# Substitutions in a minibinder against Nocardia profilin

The target is profilin from Nocardia pseudobrasiliensis, or possibly one domain of that protein. Its binding site spans helices, strands and loops, and combines hydrophobic side chains with charged ones.

Target sequence: MLDGLAKGVAMTDGRAAWVDYLSRMFNPGHDGIDAAALSFDGQPAENEILALGPGVPASAMTVQGGTFNSAFAGATATNPPAITLAGTKRACTRAVDVKFYNTLEDRDAEYEPVATGLLFFCPLQDNKILLVVQKPGQVAAVMGDRSAVEHMVAYIREGLICSIDF

Starting binder sequence: KVTLYKIYKENPHLRQFDNIVTAIMLMVKIDNPDATPKDYYEAFKEQYEYWKENGVDPETLKKFKKFVEDFKKVNV

Backbone model:
């Protein structure tokens, strides 16, 4: 179902499908997820896809000076970025390795991944957190309550067909 | 390095916990960048006790206890 994120979505094609996918990551009122974004290489406005929960303004996910993809360009586990999100400077910290797969079956069998990347987290006010998954040319971000980390992890792992290395 | 594959291969029904155990390990790693498999195991034991104290279904609790024991055996 989520292969569209990995395979067939051109940066300008399939925006509606990407918005639909991100909107389904929200289960309004029940999941504690506020917002999600996908950011790709290229023109910032055309490459960042944003989905918002009820009552969440688009400015909540605004990265000053660029997009999530540009803000995380060159980020490493030992040099995580600081970003200005919604007018407030946030230090993103702690990264773990992430492996991406073509299918959930390959992931669960721990086969050779098709790509690798990093997961970062950025503490936010009001006991919220931003999780950022980076792979070459693409960044996915999910914002929500710390109490909803299980839901955020589930959406990330299923949506991006990935495993988080510990 | 942690592996869950060996646990789930031998006990596929324990995969029902995959998302919550991943979330627990992530939160441990967020709080402790040098976390080891033993640190994750201790967090799983704390989750087990929390569920036990909060009346989680006995069958689910038994399965999670099995996961915790197998995690120690494989990773710790």
């Amino acid at each position: 179902m989520l292969d569209g994120l990995a395979k067939g979505v051109a940066m300008t094609d399939g925006r509606a499908a990407w918005v639909d996918y991100l909107s389904r990551m929200f289960n309004p009122g029940h999941d504690g997820i506020d917002a999600a974004a996908l950011s790709f290489d290229g023109q910032p406005a055309e490459n960042e896809i944003l989905a918002l929960g009820p009552g969440v303004p688009a400015s909540a996910m605004t990265v000053q000076g660029g997009t999530f993809n540009s803000a995380f360009a060159g980020a490493t586990a030992t040099n995580p970025p600081a970003i200005t999100l919604a007018g407030t400077k946030r230090a993103c910290t702690r990264a773990v390795d992430v492996k991406f797969y073509n299918t959930l079956e390959d992931r669960d069998a721990e086969y050779e991944p098709v790509a690798t990347g990093l997961l970062f987290f950025c503490p936010l006010q009001d006991n919220k957190i931003l999780l950022v998954v980076q792979k070459p040319g693409q960044v996915a971000a999910v914002m929500g309550d710390r109490s909803a980390v299980e839901h955020m992890v589930a959406y990330i792992r299923e949506g991006l067909i990935c495993s988080i290395d510990f | 390095k942690v592996t869950l594959y060996k646990i789930y291969k031998e006990n596929p029904h324990l995969r029902q916990f995959d998302n919550i155990v991943t979330a627990i390990m992530l939160m441990v790693k967020i709080d402790n960048p040098d976390a080891t498999p033993k640190d994750y195991y201790e967090a799983f034991k704390e989750q087990y006790e929390y569920w036990k104290e909060n009346g989680v279904d006995p069958e689910t609790l038994k399965k999670f206890k099995k996961f915790v024991e197998d995690f120690k055996k494989v990773n710790v």

The 76-residue binder lays its second helix across the site, while its N-terminal segment meets target Ala109, Glu110 and Phe166. All structures and effects described here come from computation, not experiment. Each round applies one or two substitutions to the parent, meaning the best design so far.

## The N-terminal segment and the second helix

The Y5I variant is predicted to bind no differently from the parent. Binder Tyr5, in the first helix, packs against target Ala109 and Glu110 and forms a backbone hydrogen bond with Glu110. Isoleucine keeps only the Glu110 packing, so the other contacts appear dispensable here.

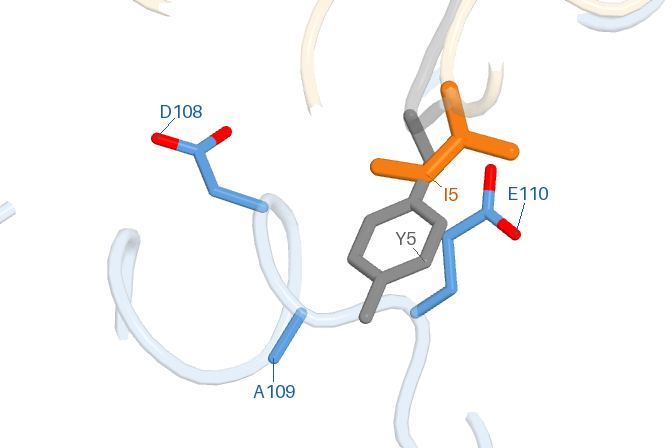
Y5I beside target Asp108, Ala109 and Glu110, with the old side chain gray, the new one orange and target residues blue. Dashes in these pictures mark polar contacts in a single prediction; the description keeps to bonds found in a majority of the models.

The predicted effect of A23N with L26R is strongly unfavorable. In the parent's second helix, Ala23 rests on target Val149 and Glu150, and Leu26 on target Leu119 and Phe166. The variant has no reliable bound pose. Polar or charged groups may suit this largely hydrophobic surface poorly, but the two effects cannot be separated.

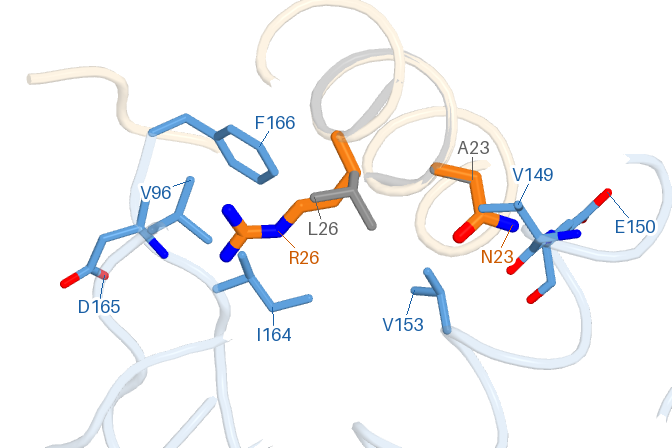
A23N and L26R laid onto the parent's pose, near target Val149, Glu150, Val153 and Phe166.

For N19Q, the model predicts impaired binding. Binder Asn19, in the second helix, packs on target Ala154 and hydrogen-bonds to Arg157. Glutamine gives up both for a hydrogen bond to Glu158, suggesting that the shorter amide fits this spot better.

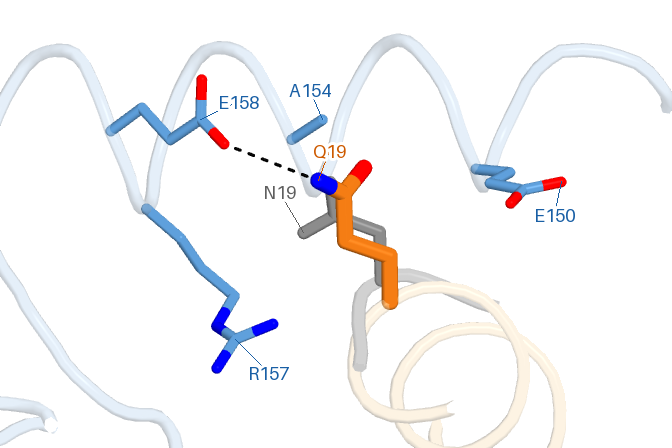
N19Q with target Ala154, Arg157 and Glu158.

The I30F variant matches the parent in predicted binding. Near the end of the second helix, Ile30 touches target Phe121. Phenylalanine retains that contact, adds packing on Arg94 and Leu119, and forms a backbone hydrogen bond with Arg94, yet the additions bring no clear benefit.

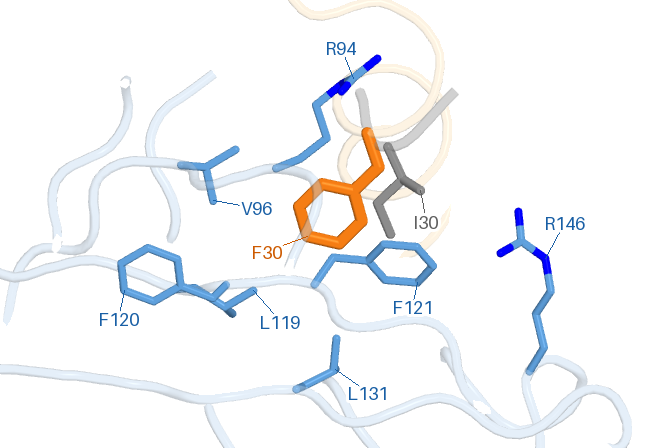
I30F with target Arg94, Leu119 and Phe121.

Y5M has an unfavorable effect on computed binding. Methionine packs on target Asp108 and Glu110, losing tyrosine's Ala109 contact and backbone hydrogen bond, and binder Asp18 no longer sits close to Asp108. Isoleucine loses the same two contacts without penalty, so they do not explain the decline.

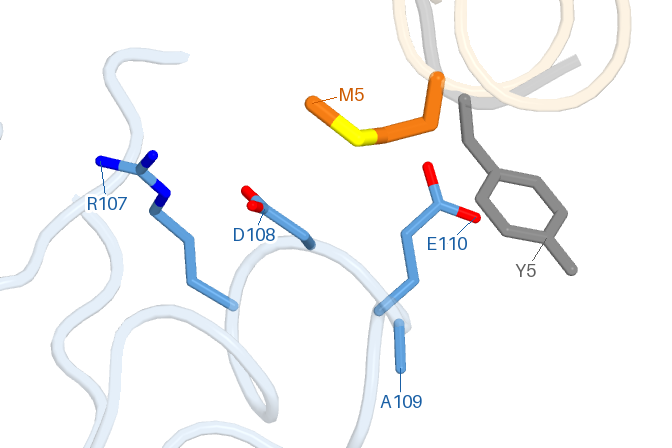
Y5M with target Asp108, Ala109 and Glu110.

## The second helix and the hydrophobic surface

Modelling of T22Y indicates impaired binding. Binder Thr22 sits mid-helix against target Val153, Arg157, Ile164 and Phe166. Tyrosine keeps the last three but loses Val153, perhaps because its ring cannot settle where the compact threonine does.

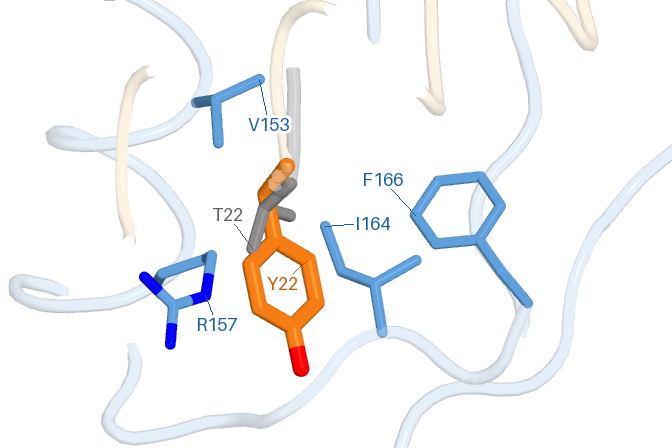
T22Y with target Val153, Arg157, Ile164 and Phe166.

The K1N and L26M variant is predicted to be a weaker binder than the parent. Binder Lys1 only grazes target Asp97 and Phe166, whereas asparagine packs on Phe166. Met26 keeps Phe166 and exchanges Leu119 for Phe121, Leu131 and Val153, while binder Tyr5 loses Ala109. The broader packing does not pay off, and neither substitution can be blamed alone.

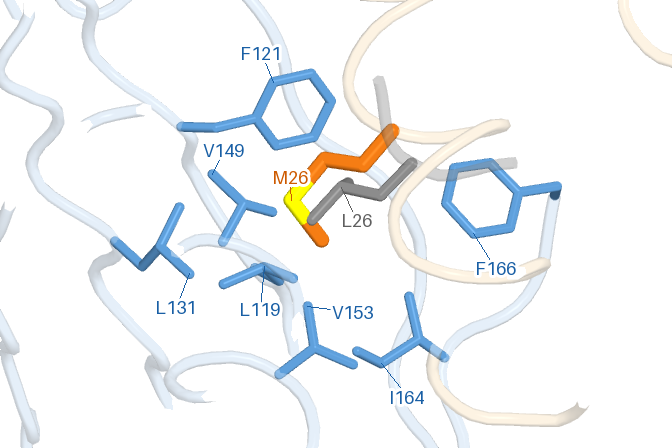
L26M with target Leu119, Phe121, Leu131, Val153 and Phe166.

The predicted effect of I20A with I30V is favorable, and this variant becomes the parent. Shortening binder Ile20 to alanine nearly removes its contact with target Glu150. Val30 keeps Phe121 and adds Arg94. Elsewhere, binder Thr22 gains a hydrogen bond to target Arg157, and binder Lys29 leaves Val96. Smaller side chains may let the helix seat better, though the credit belongs to the pair.

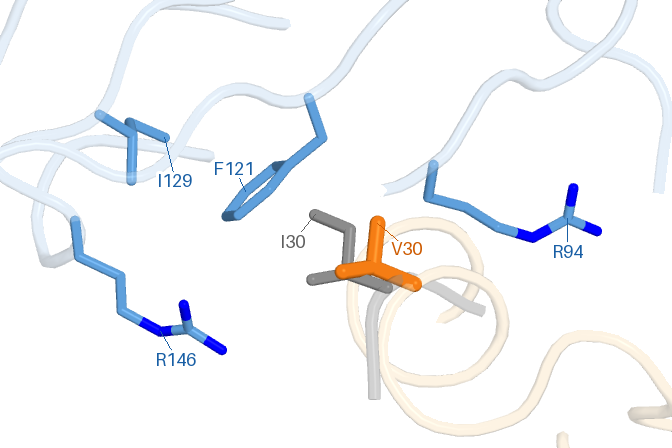
I30V with target Arg94 and Phe121.

## The helix face around target Arg157

For T22R, the model returns essentially unaltered binding, and the parent is retained. Arginine loses threonine's packing on target Val153 and Phe166 and its hydrogen bond to Arg157, and now packs against that like-charged residue. A new hydrogen bond to the Ile164 backbone may compensate, together with a salt bridge from binder Lys1 to target Asp97 and added packing by binder Ala20 and Leu26.

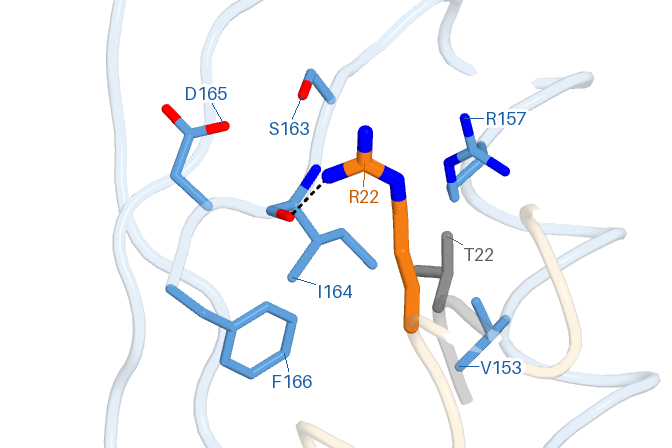
T22R with target Val153, Arg157, Ile164 and Phe166.

The N19Y variant is a much weaker binder than the parent by prediction. Tyrosine keeps target Ala154, adds packing on Glu150 and Glu158, and hydrogen-bonds to Glu158 instead of Arg157. Glutamine makes the same switch, so both results suggest that position 19 favors a short side chain that bonds to Arg157.

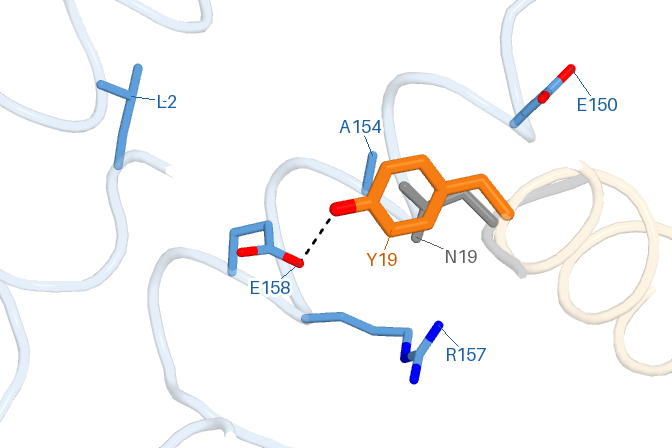
N19Y with target Glu150, Ala154, Arg157 and Glu158.

F17N with A23L has a strongly unfavorable predicted effect. Binder Phe17, in the second helix, has no steady target contact, while Ala23 lies against target Val149 and Glu150. No dependable pose emerges for the variant. Leucine may crowd the interface, or losing Phe17 may disturb the binder's own fold.

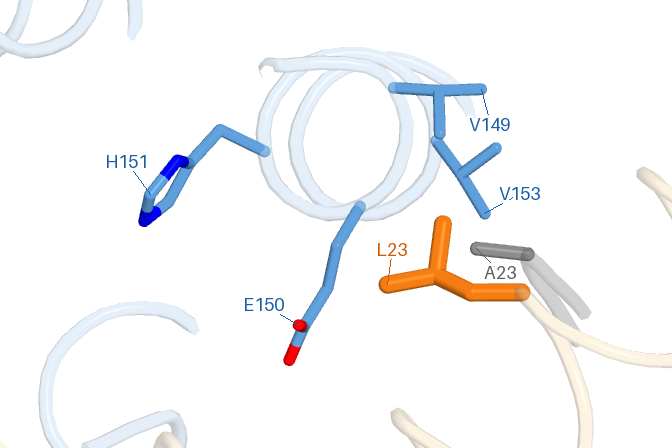
A23L laid onto the parent's pose, near target Val149, Glu150 and Val153.

Modelling of D18A with M25A indicates severely impaired binding. Binder Asp18 forms a salt bridge with target Arg157, despite lying near the like-charged Asp108, and binder Met25 packs on target Phe166. The alanines remove both side-chain interactions, and the complex cannot be placed with confidence. Either loss, or both, could be responsible.

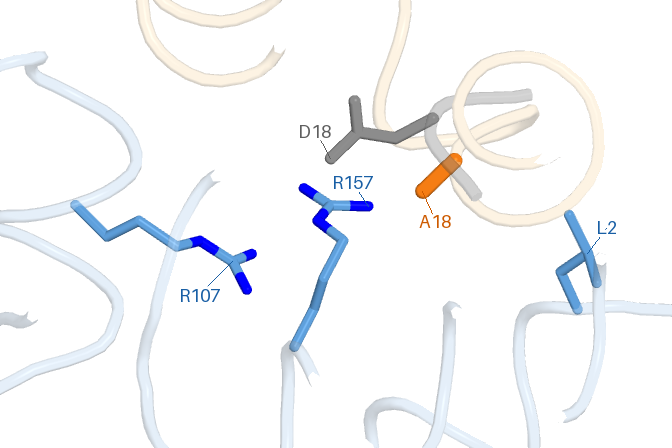
D18A laid onto the parent's pose, near target Arg107 and Arg157.

The D18R variant is expected to bind more weakly than the parent. Reversing the charge creates a salt bridge with target Asp108, but sacrifices the one with Arg157 and puts a positive group near both Arg107 and Arg157. Binder Thr3 and Tyr5 also lose their hydrogen bonds to target Glu110. Despite some new contacts elsewhere, the two target arginines appear to favor an acidic partner.

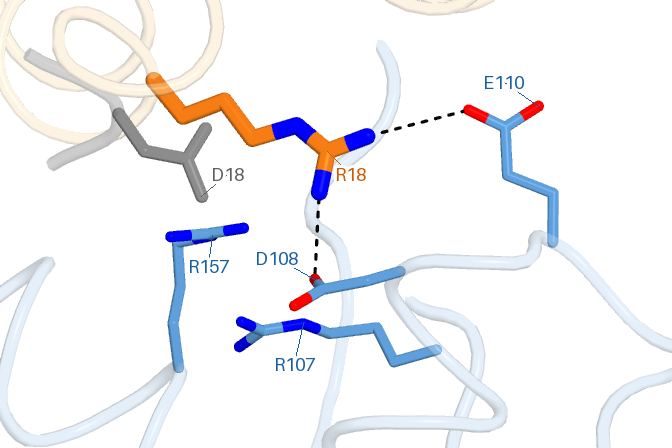
D18R with target Arg107, Asp108 and Arg157.

The computed effect of T22L is unfavorable. Leucine preserves threonine's packing on target Val153, Arg157 and Phe166 but has no hydroxyl to bond with Arg157. Binder Lys29 gains contacts with target Arg94 and Val96, while Thr3 and Tyr5 lose their bonds to Glu110. Since arginine is tolerated here, size alone is not the cause; a bulky side chain may need a compensating hydrogen bond, which neither leucine nor tyrosine makes.

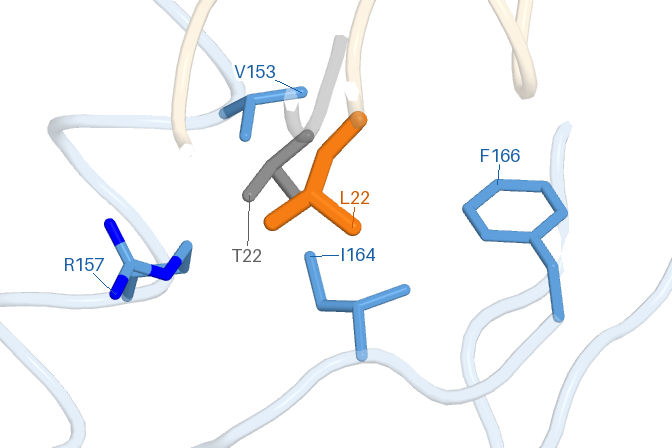
T22L with target Val153, Arg157, Ile164 and Phe166.

## The helix end and the surface around target Phe166

For V30Y, the model predicts impaired binding. Binder Val30 packs on target Arg94 and Phe121. Tyrosine keeps Phe121 but trades Arg94 for Pro123 and Arg146, and the hydrogen bonds from binder Tyr5 and Thr22 are lost. The larger ring may shift the helix slightly.

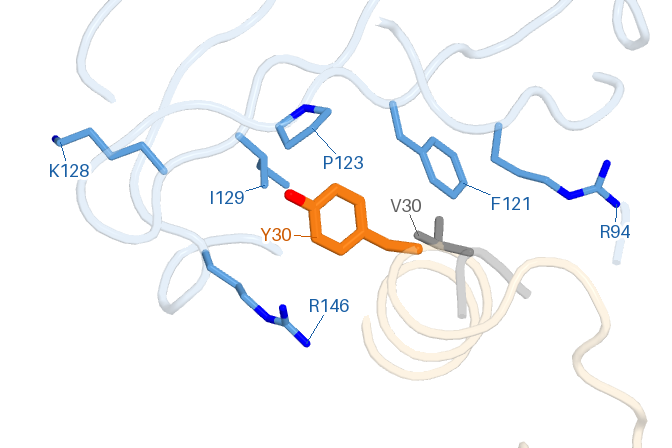
V30Y with target Arg94, Phe121, Pro123 and Arg146.

The V30W variant is also predicted to be weaker than the parent. Tryptophan packs on target Phe121, Pro123 and Ile129, and a backbone hydrogen bond replaces valine's packing on Arg94. With the neutral result for phenylalanine in the earlier parent, this suggests that aromatic bulk at position 30 reaches more surface without improving the fit.

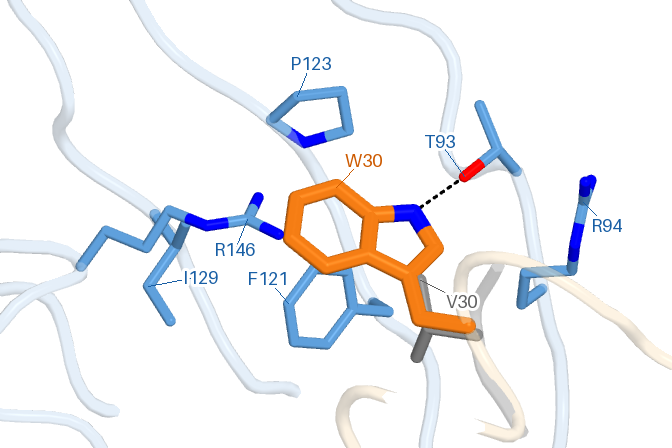
V30W with target Arg94, Phe121, Pro123 and Ile129.

The predicted effect of V2N with F17V is strongly unfavorable. Binder Val2, in the N-terminal loop, packs on target Phe166, whereas Phe17 makes no consistent contact. The variant's placement is too uncertain to assign contacts. Asparagine may be a poor partner for the Phe166 ring, but this is also the second large decline involving Phe17, which may support the binder's fold.

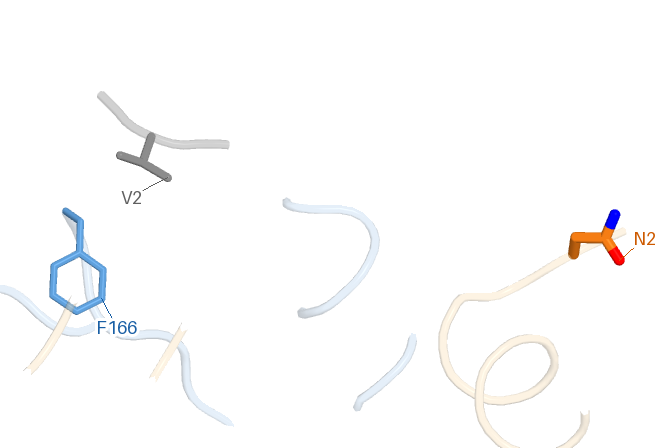
V2N laid onto the parent's pose, beside target Phe166.

Modelling of K29F indicates improved binding, and the substitution is carried forward. Binder Lys29, late in the second helix, packs on target Arg94 and Phe166 but brings its positive charge close to Arg94. Phenylalanine keeps both contacts, removes the like-charge pairing and adds Ala95 and Val96, which plausibly explains the gain. Binder Val2 also forms a backbone hydrogen bond with Phe166, although those from Thr3, Tyr5 and Thr22 disappear.

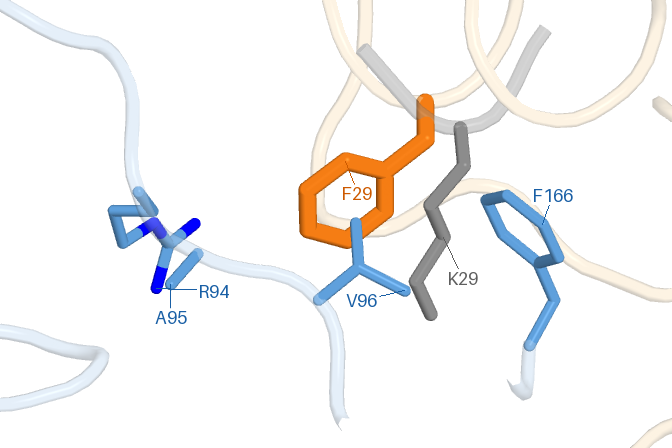
K29F with target Arg94, Ala95, Val96 and Phe166.

## The interface as a whole

The best design carries I20A, K29F and I30V. It is predicted to bind far better than the starting design, with a confidently modelled interface.

Final binder sequence: KVTLYKIYKENPHLRQFDNAVTAIMLMVFVDNPDATPKDYYEAFKEQYEYWKENGVDPETLKKFKKFVEDFKKVNV

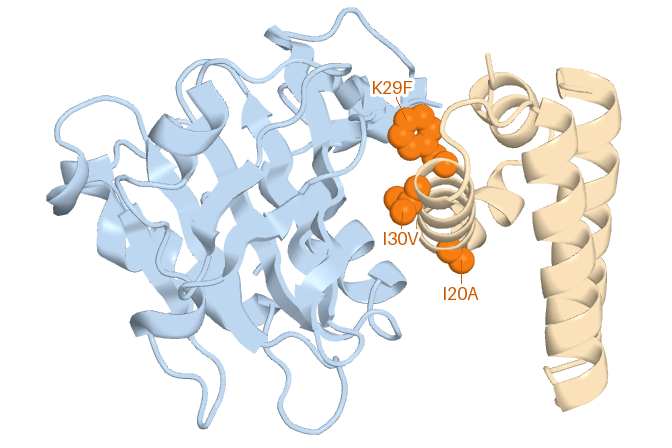
The final complex, with the target pale blue, the binder pale orange and the side chains that differ from the start as orange spheres.

The predictions favor a helix that covers the target's hydrophobic surface and meets its arginines with complementary groups. Binder Val2, Met25, Leu26, Phe29 and Tyr40 surround target Phe166, and Leu26, Met27 and Val30 together cover Leu119, Phe121 and Leu131. Position 29 favors an uncharged aromatic ring over lysine. Target Arg157 is best served by an acid at binder position 18 and a short amide at 19, with threonine or arginine at 22. Further salt bridges join binder Arg15, Asp31 and Asp34 to target Asp108, Arg146 and Arg94, respectively, though none is tested directly.

Small residues at binder positions 20, 23 and 30 suit the modelled fit, and Phe17 is worth retaining, but the evidence for 17, 20 and 23 comes only from paired substitutions, as does that for 2, 25 and 26. The predictions disfavor methionine at 5, arginine at 18, glutamine or tyrosine at 19, leucine or tyrosine at 22, and tyrosine or tryptophan at 30. Matching shape and charge appears to matter more on this target than adding contacts.